# Antibody mutations at the surface of ribosomal protein uS8

The target is small ribosomal subunit protein uS8 from a Chlamydiota bacterium, possibly just one domain of it: MTVSDPIADLIVRIKNGIAAEHKYVDCPLSKQKVAILAVLKELGFINDYVVNEELRLVRVYLRYAAKLFVVSHDARSPCLS

The starting binder is an antibody Fv, numbered sequentially along each chain: VH: DVQLQESGPGLVKPSQSLSLTCTVTGYSISSGGLLNWIRQFPGNKLEWMGYITFNDLTAYNPSLKSRISITRDTSKNQFFLQLNSVTTEDTATYYCAIQTRYSHYWGQGTLVTVSA VL: DIVLTQSPTIMSVSPGEKVTLTCSASSSGIFSTMYWYQQKPGSSPKVWIYSTSNLASGVPARFSGSGSGTSYSLTISSMEAEDAASYFCLQAALLLMTFGGGTKLELK

The site is largely helical, with hydrophobic target residues such as I11, I36, V39, L43 and F45 near the acidic E42. All structures and outcomes here come from computed predictions, not measurements. The starting design is the first running best.

## Heavy-chain loops H2 and H3

In what direction, if any, is heavy-chain N55I predicted to move binding? It stays about level. Isoleucine rests against target A35 just as asparagine does, so the added hydrophobicity finds no new partner.

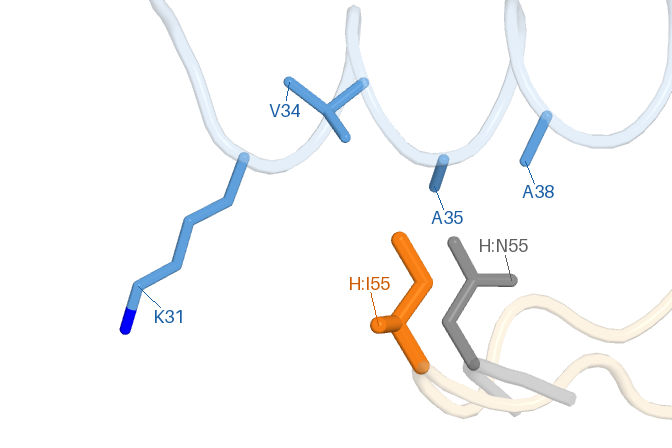
Heavy-chain N55I near target A35 and A38, with the old side chain gray, the new one orange and target residues blue. These views use one predicted model apiece and draw its polar contacts as dashes; a bond that most other predictions lack is treated as absent in the text.

Does heavy-chain Q99E + T100R + R101I + light-chain A93W show enhanced predicted affinity over the running best? No, diminished. The variant cannot be placed reliably on the target. Heavy-chain R101 normally hydrogen-bonds to target E42, I46 and N47, while the other three residues only graze the surface. Losing the arginine may matter, but no mutation is isolated here.

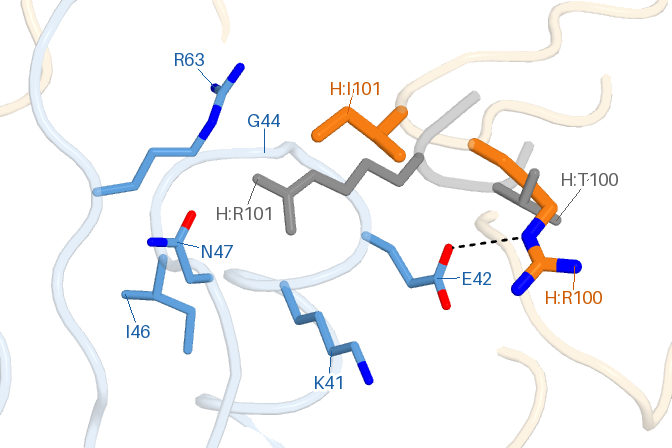
Heavy-chain R101I and T100R near target E42, N47 and R63.

Does heavy-chain T100P lose or gain predicted affinity? Neither. Proline, like threonine, only brushes target E42. Heavy-chain G33 loses its hydrogen bond to that glutamate, while light-chain contacts with target V39 and L43 appear, perhaps compensating.

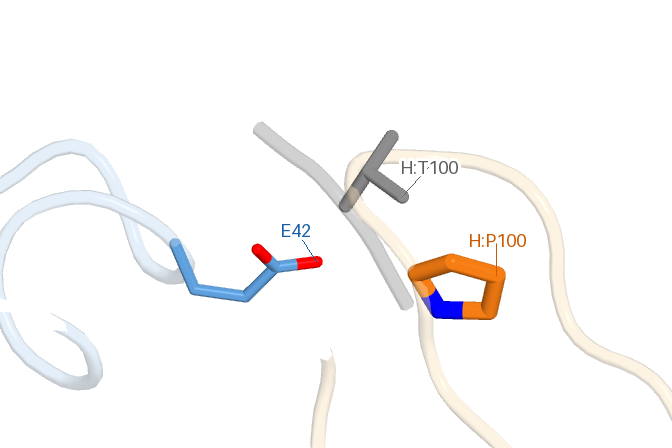
Heavy-chain T100P beside target E42.

## The L1 and H1 loops

Does light-chain F31Y reduce the binder's predicted affinity? No, it leaves it much as it is. Tyrosine keeps target I14 and F45 but trades I11 and L40 for I18. This hydrophobic patch seems to accept either ring.

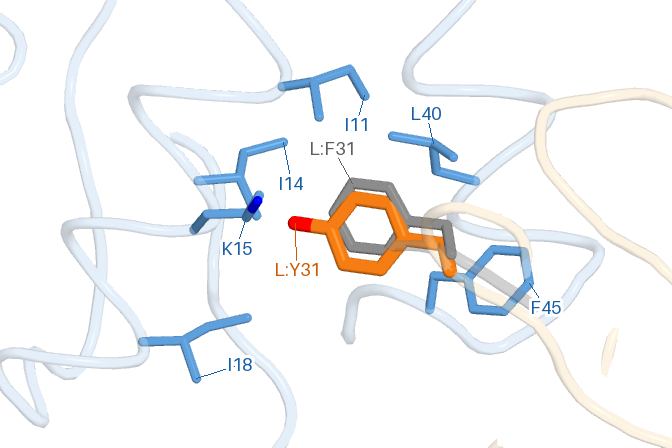
Light-chain F31Y among target I11, I14, I18, L40 and F45.

Which way does heavy-chain L34A move predicted binding? Downward. Leucine lies against target V39, E42 and L43, whereas alanine hardly reaches L43, and the binder shifts position. The larger side chain probably helps seat the antibody on this helix.

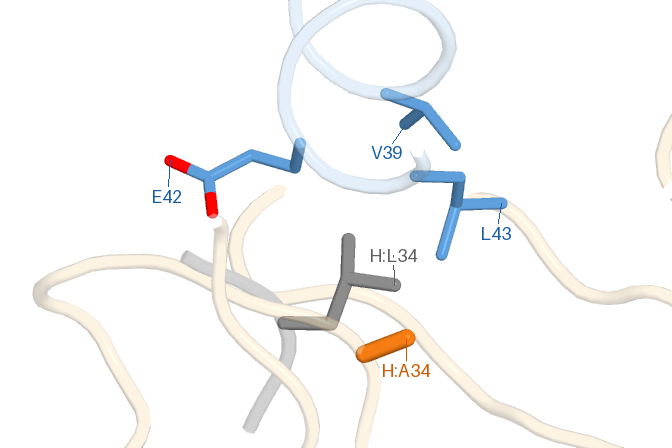
Heavy-chain L34A facing target V39, E42 and L43.

Is predicted affinity enhanced by heavy-chain L34V + T53I + light-chain F31W + Y35F? No, it is greatly diminished, and no dependable binding arrangement emerges. Shortening heavy-chain L34 and enlarging light-chain F31 alter two well-packed positions, while the other two have only marginal contacts. The blame cannot be assigned to any one.

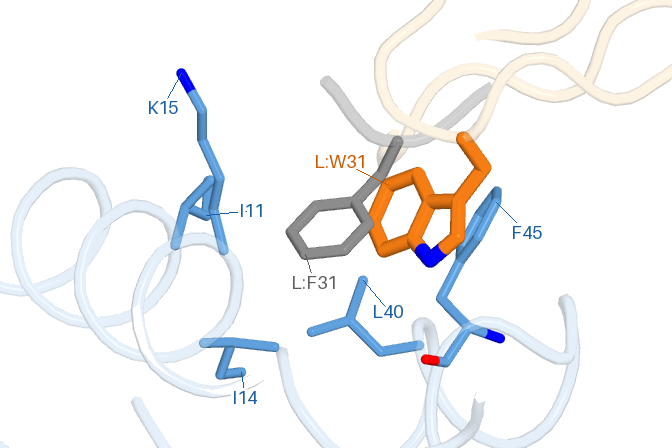
Light-chain F31W near target I11, I14 and F45, with the variant laid onto the earlier design's pose.

Does heavy-chain G32R lose or gain predicted affinity? It gains. Glycine scarcely meets target E42, but arginine lies against it, plausibly helped by their opposite charges. Light-chain A92 and L95 also engage target L43 and V39, although heavy-chain G33 loses its hydrogen bond to E42. This variant becomes the running best.

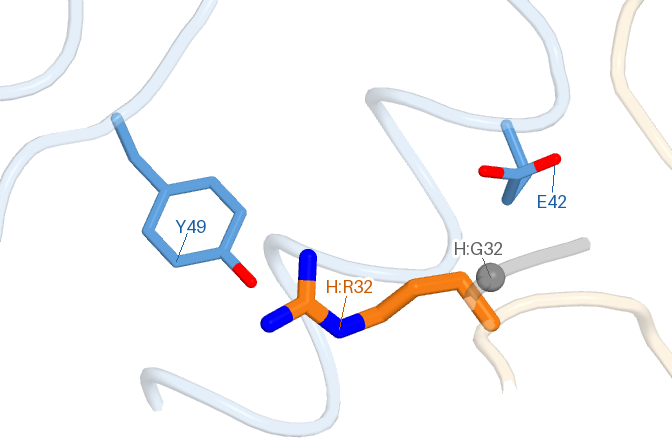
Heavy-chain G32R near target E42 and Y49.

## Around target V39, E42 and L43

Does light-chain L95D reduce predicted affinity? Yes, sharply. Leucine sits against target V39, and with aspartate the complex has no reliable placement. Burying a charge against a hydrophobic surface is a likely cost.

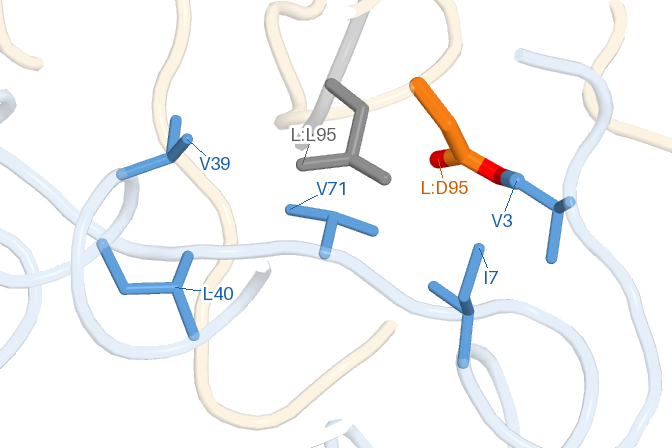
Light-chain L95D near target I7, V39 and L40.

In what direction does heavy-chain N55T + A59S + R101K + light-chain Y35F move predicted binding? It stays about put. In the heavy chain, T55 still meets target A35, S59 makes no lasting contact, and K101 preserves backbone hydrogen bonding to target E42. Light-chain F35 sits more firmly against target L43. These conservative mutations are tolerated together, but are not carried forward.

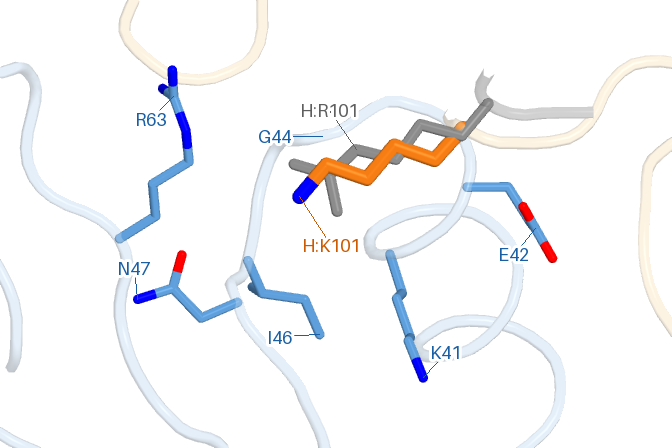
Heavy-chain R101K near target E42, G44 and R63.

Does light-chain Y35D show enhanced predicted affinity over the running best? No, it is much diminished. Tyrosine only grazes target L43, yet with aspartate that contact disappears, the binder shifts, and heavy-chain Y51 leaves target V39. Since phenylalanine is tolerated in the previous trial, an uncharged ring here may support the surrounding interface.

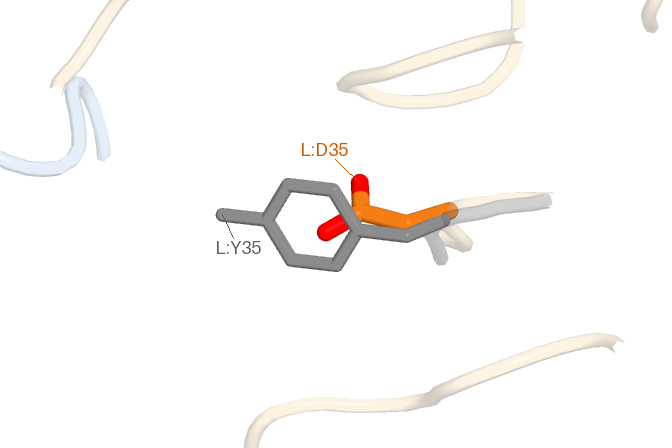
Light-chain Y35D, with the old binder laid onto the new pose and no target residue close enough to draw.

Does heavy-chain Q99E, on its own, lose or gain predicted affinity? It loses a great deal. Glutamine lightly touches target E42 and L43, while glutamate holds neither, and heavy-chain Y51 and L57 lose contacts too. Repulsion from target E42 is a reasonable inference, as the side chain hardly changes size.

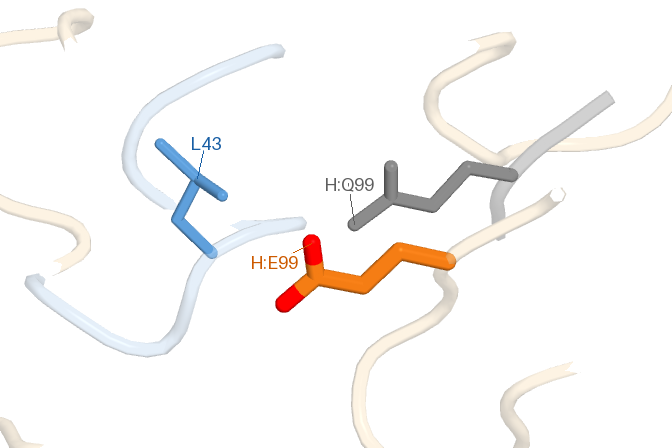
Heavy-chain Q99E near target L43.

Does heavy-chain Q99F reduce predicted affinity? No, it raises it. Phenylalanine makes no persistent target contact, but heavy-chain G33 regains its backbone hydrogen bond to target E42. The uncharged ring may steady neighbouring loops, though the contacts do not establish this. Q99F joins G32R in the running best.

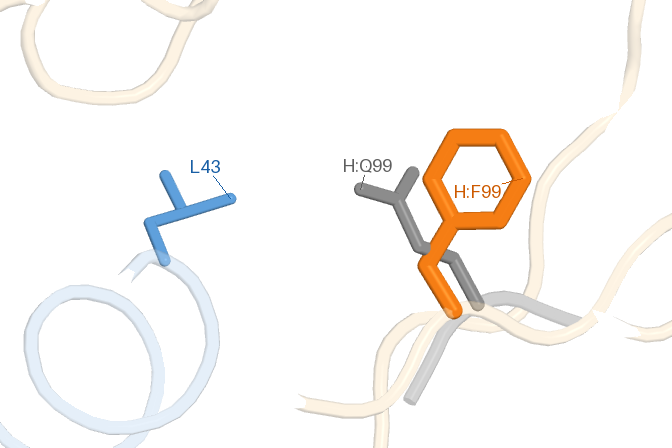
Heavy-chain Q99F near target L43.

## The H2 and L3 loops

Which way does heavy-chain A59S move predicted binding? Neither way to any real extent. Neither alanine nor serine keeps contact with the target, so the added hydroxyl has no evident partner there.

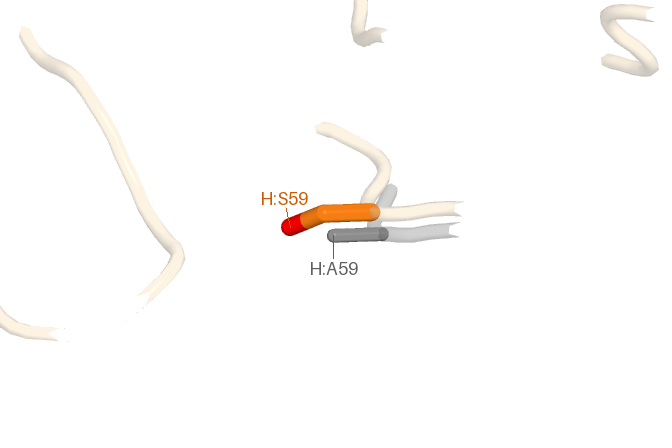
Heavy-chain A59S, with no target residue close enough to draw.

Does heavy-chain L57F show enhanced predicted affinity over the running best? No, comparable. The ring keeps leucine's contacts with target A35 and I36 and also reaches V39. That wider coverage alone brings no clear benefit, and the running best is unchanged.

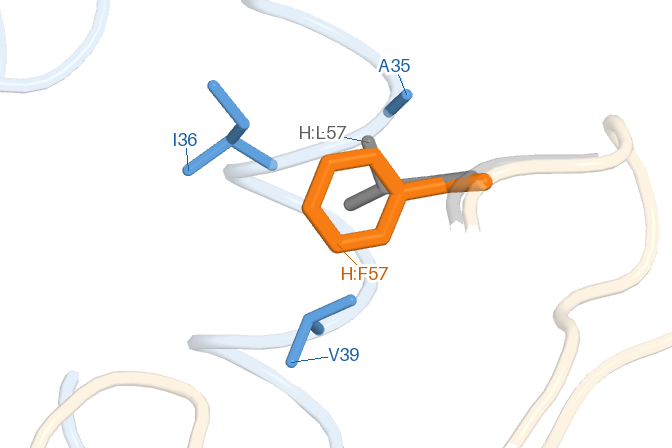
Heavy-chain L57F against target A35, I36 and V39.

Does heavy-chain N55S + L57F + light-chain L94F + M97F lose or gain predicted affinity? It gains. At light-chain position 94, leucine meets only target I11, while phenylalanine spans M1, I11, I36 and L40. Light-chain F97 settles against target L43, which methionine merely brushes. Heavy-chain F57 again adds target V39, and S55 draws back from target A35.

Because L57F alone is neutral, fuller hydrophobic packing by the light chain is an appealing explanation, but the individual contributions are unresolved. All four mutations enter the running best.

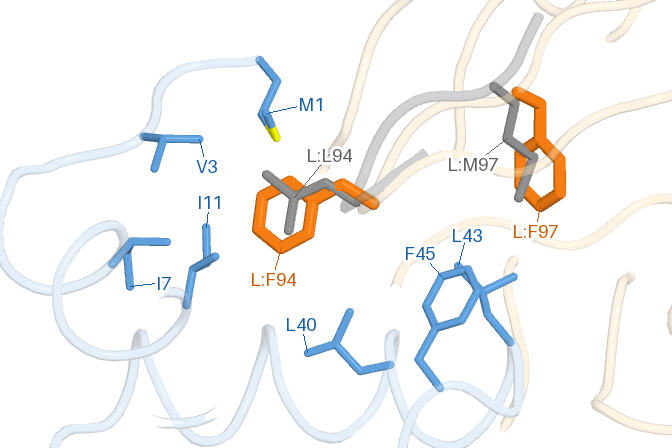
Light-chain L94F and M97F near target M1, I11, L40 and L43.

Does light-chain A93S reduce predicted affinity? No, it leaves it about the same. Although its loop neighbours engage the target, this position makes no sustained contact with either side chain.

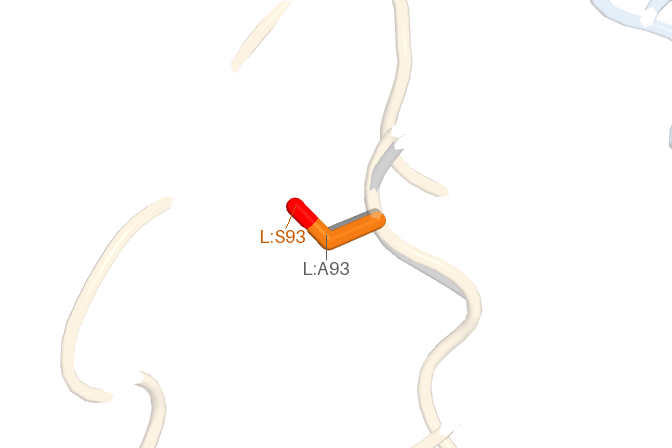
Light-chain A93S, with no target residue close enough to draw.

In what direction does heavy-chain A59S move predicted binding on this newer background? Again it stays put. Serine remains away from the target, and a contact between heavy-chain L34 and target L43 appears without changing the outcome.

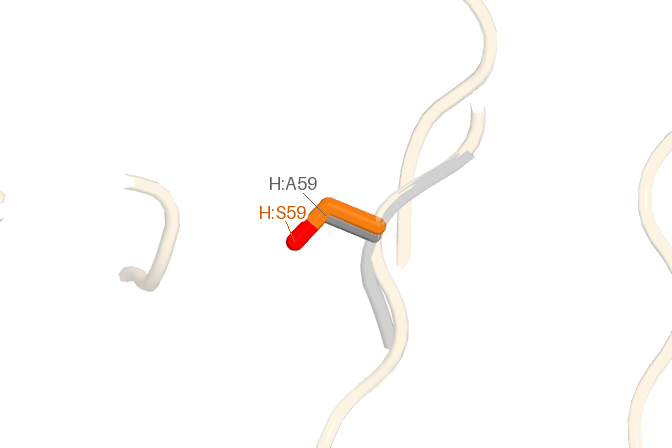
Heavy-chain A59S on the newer background, with no target residue near enough to draw.

Does light-chain L95F show enhanced predicted affinity over the running best? No, it is strongly diminished. Leucine now nestles against target M1, I36 and V39, whereas phenylalanine only skims V39 and L43. Taken with the aspartate result, this suggests that the position needs both hydrophobicity and the right shape.

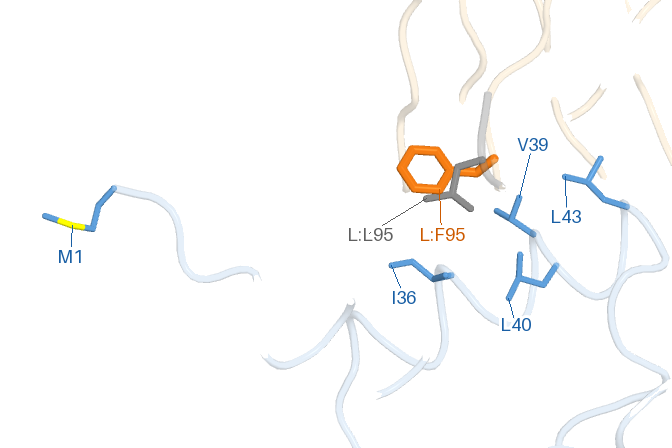
Light-chain L95F near target M1, I36, V39 and L43.

## The whole interface

The best design overall carries heavy-chain G32R + N55S + L57F + Q99F and light-chain L94F + M97F: VH: DVQLQESGPGLVKPSQSLSLTCTVTGYSISSRGLLNWIRQFPGNKLEWMGYITFSDFTAYNPSLKSRISITRDTSKNQFFLQLNSVTTEDTATYYCAIFTRYSHYWGQGTLVTVSA VL: DIVLTQSPTIMSVSPGEKVTLTCSASSSGIFSTMYWYQQKPGSSPKVWIYSTSNLASGVPARFSGSGSGTSYSLTISSMEAEDAASYFCLQAAFLLFTFGGGTKLELK

Its predicted binding is far better than the starting design's, although the modelled interface is only moderately confident.

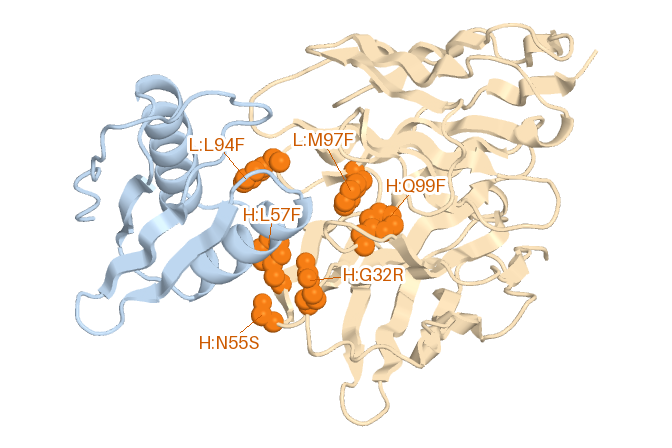
The final complex, with the target pale blue, the binder pale orange and side chains that differ from the start shown as orange spheres.

What does this target want from a binder? The predictions favor close hydrophobic packing beside a polar attachment to target E42. In the final model, heavy-chain R32 forms a salt bridge with that glutamate, while heavy-chain G33 and R101 add backbone hydrogen bonds. Lysine is tolerated at heavy-chain 101 in one combination, and phenylalanine is favored at heavy-chain 99, apparently indirectly.

On the hydrophobic face, heavy-chain L34, Y51, F54 and F57 cover target A35, I36, A38 and V39. Light-chain F31, where tyrosine also serves, covers target I11, I14 and F45. Light-chain F94 and F97, favored as part of a set, reach toward target L40 and L43, while light-chain 95 does best as leucine.

The predictions disfavor acidic side chains at heavy-chain 99 and light-chain 35 and 95, shrinking heavy-chain L34 to alanine, and a phenyl ring at light-chain 95. The substitutions tried singly at heavy-chain 55, 59 and 100 and light-chain 93 offer little.